The binder, a nanobody, covered a surface of loops and strands on a bacterial NUDIX hydrolase. One part was a loop near the target's N-terminus that carried a tryptophan. The other brought together two more tryptophans, a pair of histidines, an arginine and a glutamate. All structures and binding outcomes here were computed predictions, and none came from an experiment.

Target sequence: MSDEHPRVTWDGKAISPDPPFGATVVVFRRQPALSILLLHRAHHGAEYEGDWAWTPPAGARQPGEAVADAAERELYEEAGLRVPITACAASATEWAVFLAEVGDREMIRLIDPEHDRFAWVSPGEALRRVAPEVARETLAKALACIDATMKESE

Starting nanobody: QVQLQESGGGLVQAGGSLRLSCAASGHTSSIDAVGWFRQAPGKEREFVGAIKWRRGTTSYADSVKDRFTISRDNAKNTVYLEMNNLKPEDTAVYYCAALGPGPFKVMSNGPDTYWGQGTQVTVSS

This is the structural model for those sequences.
């Protein structure tokens, strides 16, 4: 009985009935130093620094949409990027984690008004800014995936 | 930790009006949006409309558009659902829900959505 709530966006649009319900894309660049893209959510005002204030690009999967397609769509909508993505093996059942490497000259465009600013930060700073703990755990798994790709590129 | 309490339900004749209230308490600064949902007997709970907590932007289901209005009283942490020209089909338990700051902006049974207990609206023909 209590499990029959609809899954909808804030404005009532349908979400995939089956997991994963959304995707996160951890965007990174290696030069001049390993940096992670974080977007600041506008919903609670420019000064809000609490839970979910800073996240990688992320969003809900639409009904019938492949999870990789959702990741690419959200990456473009939130960061203006059309770059290859790679699945992160540590993706959770409820949301999928992808990686996107970009060059140091790639321009970020905040097309969607849901975010008001962005930052390129070190992995350590990313782990400090991202909250709550479940979001930080997801980021840590993505960083481990990034480390694996760095070893393969040797 | 947001608590919601609905009030204002009752019995009304078709064509009549009601205003529901959803009073929020607790960590209300974390609220992204408040939605109204309804559940008629034997049916699934359905979206009625919502309002963004800070910006005041609203959205409505097609079935209630132009008859229902959602507003927020900034001083009282309260969201209202004004229901006009009520029809027997509007009979349901009405719930408000508060969406927290989760990553996918989804109202659901998940931990980032806080639900009220519901208030009964009965529209007699």
């Amino acid at each position: 009985m209590s499990d029959e709530h609809p899954r909808v966006t804030w404005d009532g649009k349908a979400i995939s009935p089956d997991p994963p319900f959304g995707a996160t894309v951890v965007v990174f660049r290696r030069q001049p130093a390993l940096s992670i893209l974080l977007l600041h959510r506008a919903h609670h005002g420019a000064e809000y620094e609490g839970d979910w204030a800073w996240t990688p690009p992320a969003g809900a999967r639409q009904p019938g949409e492949a999870v990789a397609d959702a990741a690419e769509r959200e990456l473009y909508e939130e960061a203006g990027l059309r770059v290859p993505i790679t699945a992160c093996a540590a993706s959770a059942t409820e949301w999928a984690v992808f990686l996107a490497e970009v060059g140091d000259r790639e321009m970020i465009r905040l097309i969607d008004p849901e975010h008001d600013r962005f930052a390129w930060v070190s992995p350590g700073e990313a782990l400090r800014r991202v909250a709550p703990e479940v979001a930080r755990e997801t980021l840590a798994k993505a960083l481990a995936c990034i480390d694996a790709t760095m070893k393969e590129s040797e | 930790q947001v608590q919601l309490q609905e009030s204002g339900g009752g019995l009304v004749q078709a064509g009549g009006s009601l205003r529901l209230s959803c009073a929020a308490s607790g960590h209300t600064s974390s609220i992204d949006a408040v939605g109204w949902f309804r559940q008629a007997p034997g049916k699934e709970r359905e979206f009625v409309g919502a309002i963004k907590w800070r910006r005041g932007t609203t959205s409505y289901a097609d079935s209630v558009k132009d008859r229902f209005t959602i507003s927020r009283d900034n001083a009282k942490n309260t969201v209202y659902l004004e229901m006009n020209n009520l029809k027997p089909e509007d009979t349901a338990v009405y719930y408000c829900a508060a969406l927290g700051p989760g990553p996918f902006k989804v109202m659901s049974n998940g931990p980032d959505t806080y639900w009220g207990q519901g208030t009964q609206v009965t529209v007699s023909s």

Residues are numbered sequentially along each chain, not by an antibody scheme. At the start, all three of the nanobody's binding loops (CDRs) met target W10, while its framework lay against the neighboring residues. CDR1 and CDR2 also reached the target's H43 and H44 pair, and CDR3 extended to target R41, W52 and W95. Every swap was made in the binder and judged against the baseline, the best design up to that point.

## Design 1: K52R

The CDR2 swap K52R left predicted binding about the same. Lysine had rested against target W10. Arginine kept that contact, reached target H43 and formed a salt bridge with target E114. The added contacts brought no clear benefit, so the starting design remained the baseline.

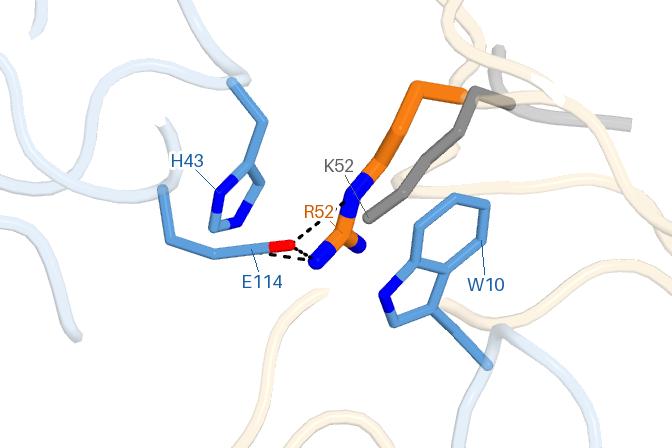
K52R is shown with the old side chain in gray, the new one in orange, and target W10, H43 and E114 in blue. In every panel, a dashed line is a polar contact in that particular model; only those that persist from model to model count as bonds in the text.

## Design 2: M107F

With M107F in CDR3, the nanobody was predicted to bind better. Methionine had touched target W10 while its backbone hydrogen-bonded to that of target V8. Phenylalanine preserved both interactions and also packed against V8, suggesting that its broad, rigid ring covered this nonpolar patch more fully. This design became the baseline.

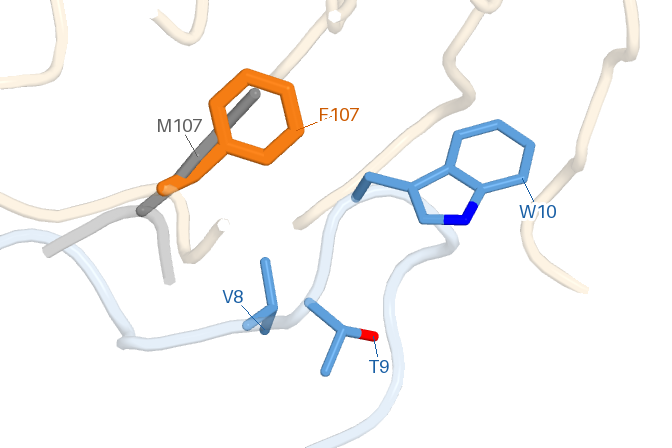
M107F is shown beside target V8, T9 and W10.

## Design 3: I51V, S59R and G102R

Combining I51V and S59R in CDR2 with G102R in CDR3 gave a design predicted to bind far worse. Position 51 only grazed target W10 either way. R59 stayed against target W10 and D11 but lost serine's hydrogen bond to the D11 backbone. R102 leaned on target W52, and the backbones of binder residues 102 and 103 both lost their hydrogen bonds to target R41. These losses may explain the drop, although no one swap could be blamed.

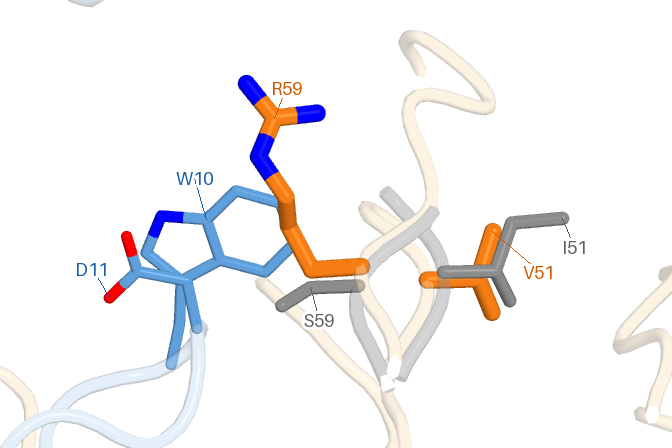
S59R and I51V appear with target W10 and D11.

## Design 4: P103D

The CDR3 variant P103D was predicted to bind worse. Aspartate kept proline's contact with target W52 but exchanged a backbone hydrogen bond to target R41 for a salt bridge. Next door, binder F104 lost touch with target A60. Proline restricts the backbone, and its hold on the loop's shape may have been worth more than a charge pair.

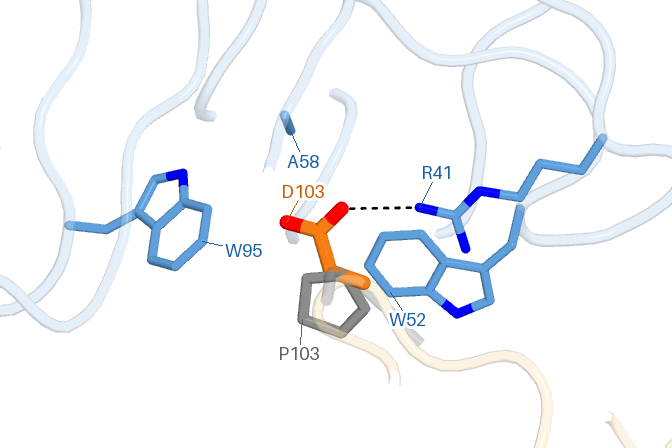
P103D is drawn among target R41, W52, A58 and W95.

## Design 5: S30R, D32R and G100L

S30R and D32R in CDR1, made with G100L in CDR3, weakened predicted binding. Position 30 kept its backbone bond to target H44. R32 replaced a like-charge approach to target E114 with a salt bridge and hydrogen-bonded to target H43. However, L100 found no lasting contact where glycine had brushed H44, binder A33 left target W10, and binder P103 lost its bond to target R41. The local gains were apparently outweighed.

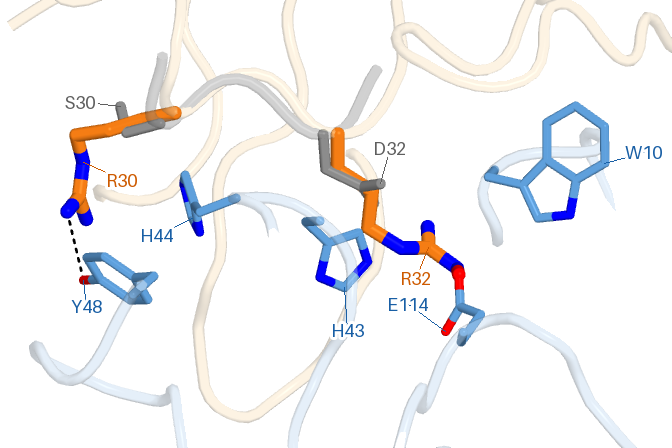
D32R and S30R appear with target W10, H43, H44, Y48 and E114.

## Design 6: R54K, P101F and F104L

A design carrying R54K in CDR2 and both P101F and F104L in CDR3 was predicted to bind worse. K54 kept target H43 but gave up H44 and G45, while F101 added a contact with H43. F104 had nestled against target G22, G59, A60 and W95, whereas leucine met only target F21 and W95. A flat ring may suit the backbone exposed by such small residues, but that swap was not tested alone.

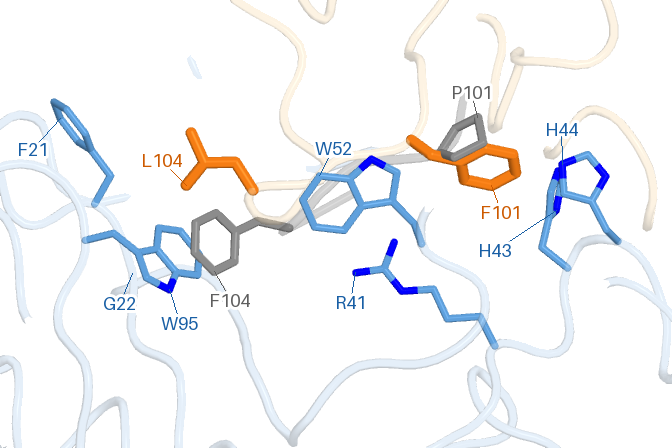
F104L and P101F are shown with target F21, G22, R41, H43, H44, W52 and W95.

## Design 7: I51N, G100F and F107L

Predicted binding fell when I51N in CDR2 was joined by G100F and F107L in CDR3. N51 remained at the margin of target W10, and F100 found no consistent partner. L107 retained its backbone bond to target V8 but no longer packed against that residue. This loss could have contributed, as could changes within the nanobody itself.

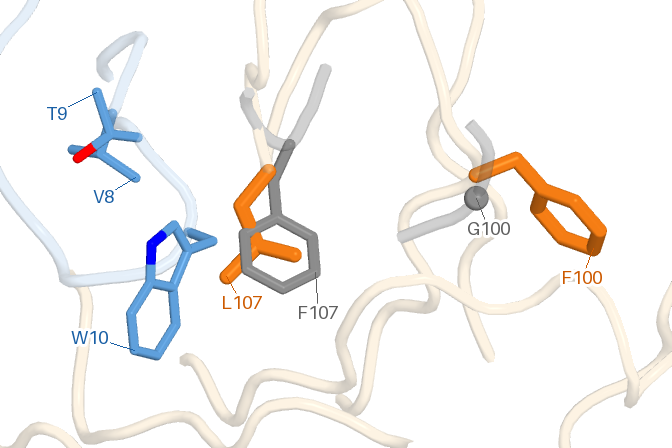
F107L and G100F are drawn with target V8, T9 and W10.

## Design 8: G102D

With G102D alone in CDR3, the nanobody was predicted to bind worse. Aspartate settled against target W52 without forming a salt bridge to target R41, and binder residues 102 and 103 lost their backbone bonds to R41. Design 3 had shown the same pattern with arginine, pointing to a problem of fit more than charge.

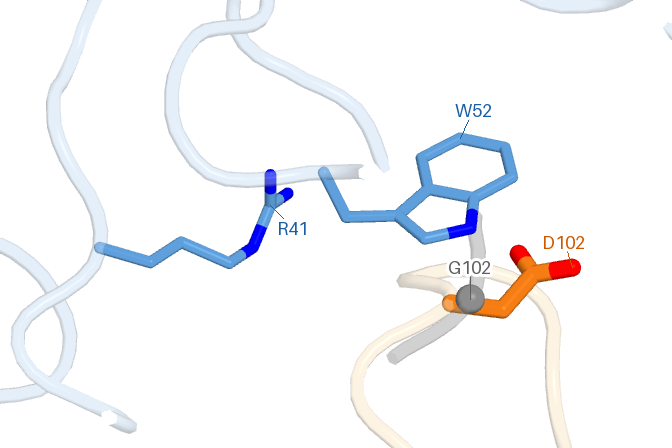
G102D is shown beside target R41 and W52.

## Design 9: A33Q

The CDR1 swap A33Q made predicted binding worse. Both side chains touched target W10, while the hydrogen bond from binder S59 moved from the backbone of target D11 to that of W10. Crowding was possible, but the contacts offered no clear explanation.

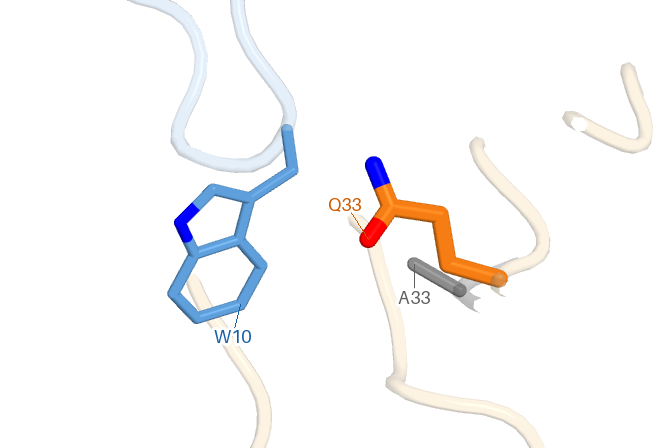
A33Q appears next to target W10.

## Design 10: D32E, K52R and G102S

With one swap in each CDR, D32E, K52R and G102S, the design was predicted to bind better. D32 had touched target H43 and sat near the like-charged target E114. The longer glutamate kept H43, formed a salt bridge with target R41 and hydrogen-bonded to target H44. R52 added H43 to the W10 contact and E114 salt bridge that lysine made in this baseline. S102 preserved glycine's backbone bond to R41.

Glutamate's reach was a plausible contributor, but its effect was not isolated. All three swaps joined M107F in the new baseline.

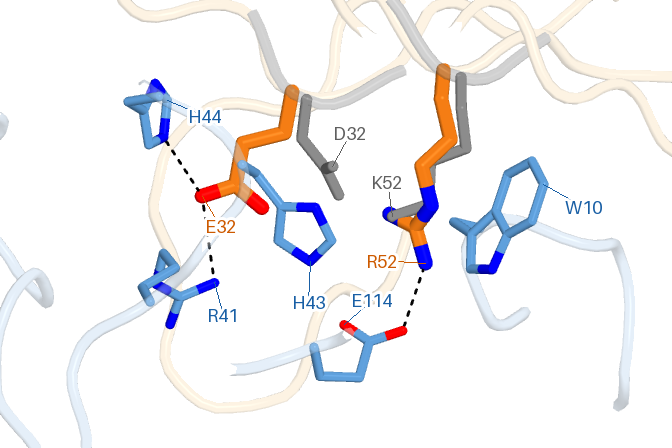
D32E and K52R are shown with target W10, R41, H43, H44 and E114.

## Design 11: F107L

On its own, F107L in CDR3 was predicted to weaken binding. Leucine kept the backbone bond to target V8 and the contact with target W10, but packing against V8 disappeared, and binder V106 lost target R7. Methionine had also failed to cover V8, supporting the inference that the ring helped by spanning V8 and W10.

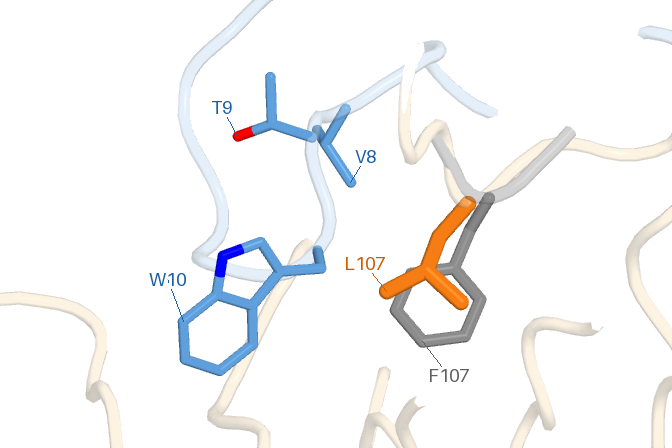
F107L is drawn against target V8, T9 and W10.

## Design 12: R52Y

The CDR2 variant R52Y was predicted to bind worse. Tyrosine still lay against target W10 and H43 and even hydrogen-bonded to both, but the salt bridge to target E114 was gone. Since lysine and arginine had performed alike, positive charge seemed to be the useful property here.

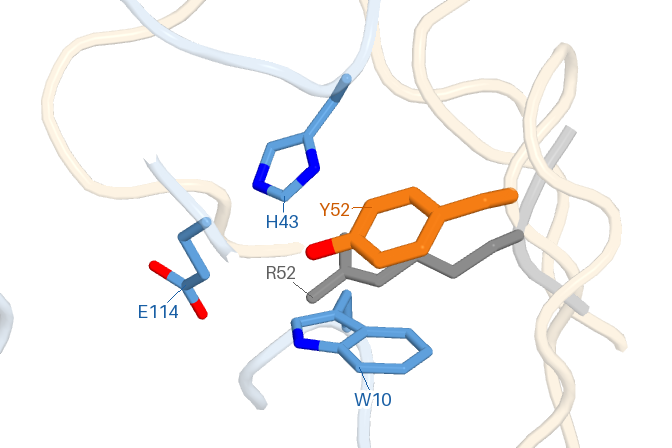
R52Y appears among target W10, H43 and E114.

## Design 13: S102F

Introducing S102F into CDR3 lowered predicted binding. The ring reached target W52 and W95, but position 102 lost its backbone bond to target R41. That bond had survived with glycine and serine and vanished with every larger residue tried, suggesting that bulk displaced the loop.

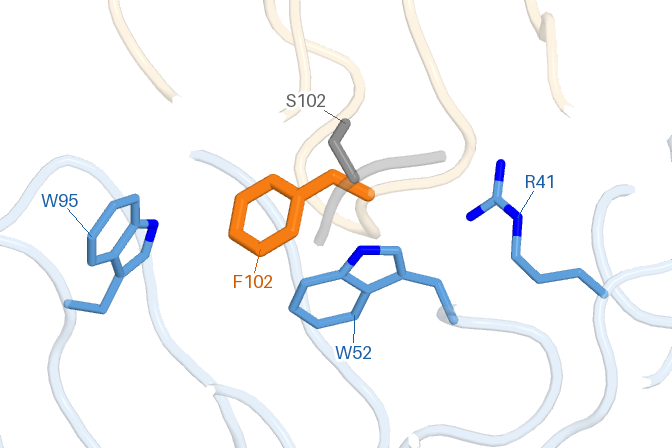
S102F is shown with target R41, W52 and W95.

## Design 14: K105G

After the CDR3 swap K105G, the nanobody was predicted to bind better. Lysine had touched target R41, H43 and E114, forming a salt bridge with E114 but bringing its positive charge close to R41. Glycine kept only the backbone bond to target W10. Binder P103 regained its bond to R41, while binder E32 lost its salt bridge there. Relief of repulsion or crowding probably outweighed the lost charge pairs, and K105G entered the baseline.

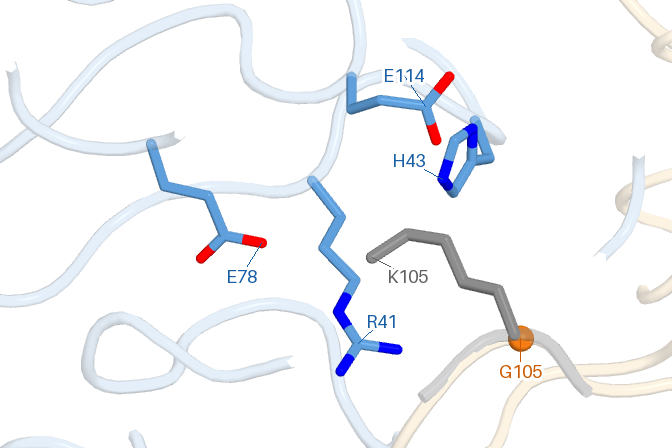
K105G is drawn with target R41, H43, E78 and E114.

## Design 15: R54Y

R54Y in CDR2 made no appreciable difference to predicted binding. Tyrosine retained arginine's contacts with target H44 and G45 and added target H43. Either large side chain seemed able to cover this loop, and the baseline kept R54.

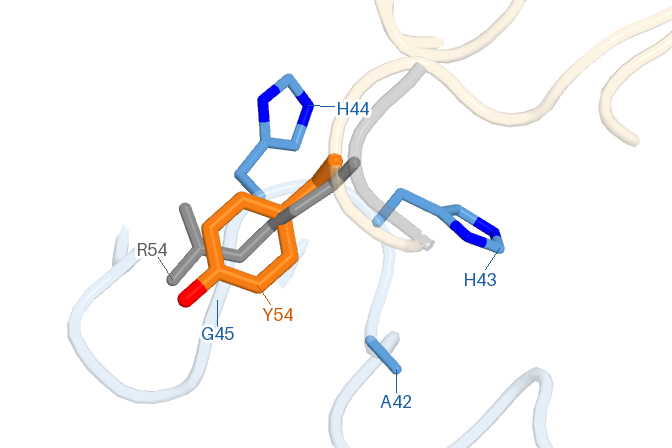
R54Y appears beside target A42, H43, H44 and G45.

## The resulting nanobody

Design 14 was the best overall, carrying D32E, K52R, G102S, K105G and M107F. It was predicted to bind far better than the starting nanobody, and its interface was modelled with confidence.

Final sequence: QVQLQESGGGLVQAGGSLRLSCAASGHTSSIEAVGWFRQAPGKEREFVGAIRWRRGTTSYADSVKDRFTISRDNAKNTVYLEMNNLKPEDTAVYYCAALGPSPFGVFSNGPDTYWGQGTQVTVSS

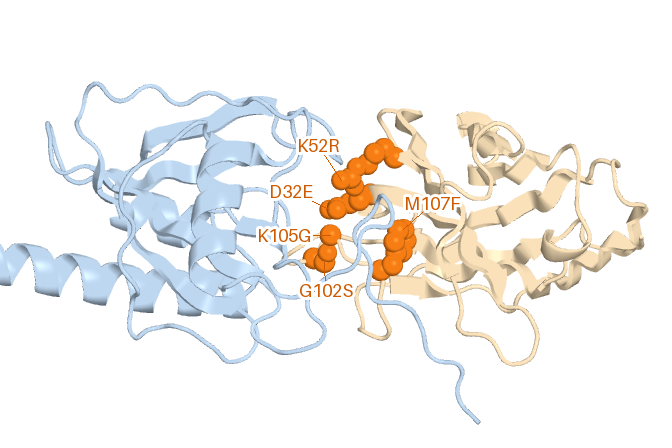
The whole final complex is shown with the target in pale blue, the binder in pale orange and the side chains that differ from the start as orange spheres.

Along the target's N-terminal loop, the predictions favored phenylalanine at binder position 107, spanning target V8 and W10, with backbone bonds from binder positions 105 and 107. Alanine was preferred to glutamine at binder position 33, and framework residues F37, R45, F47 and W115 covered more of the same loop. Near target H43, H44 and E114, the favored binder had a positive side chain at 52 and, less certainly, glutamate at 32.

Around target R41, W52 and W95, the predictions favored a CDR3 with a small residue at 102, proline at 103, probably phenylalanine at 104, and glycine in place of lysine at 105. They disfavored bulk at 102, leucine at 107 and tyrosine at 52, and showed that an added salt bridge need not improve a design.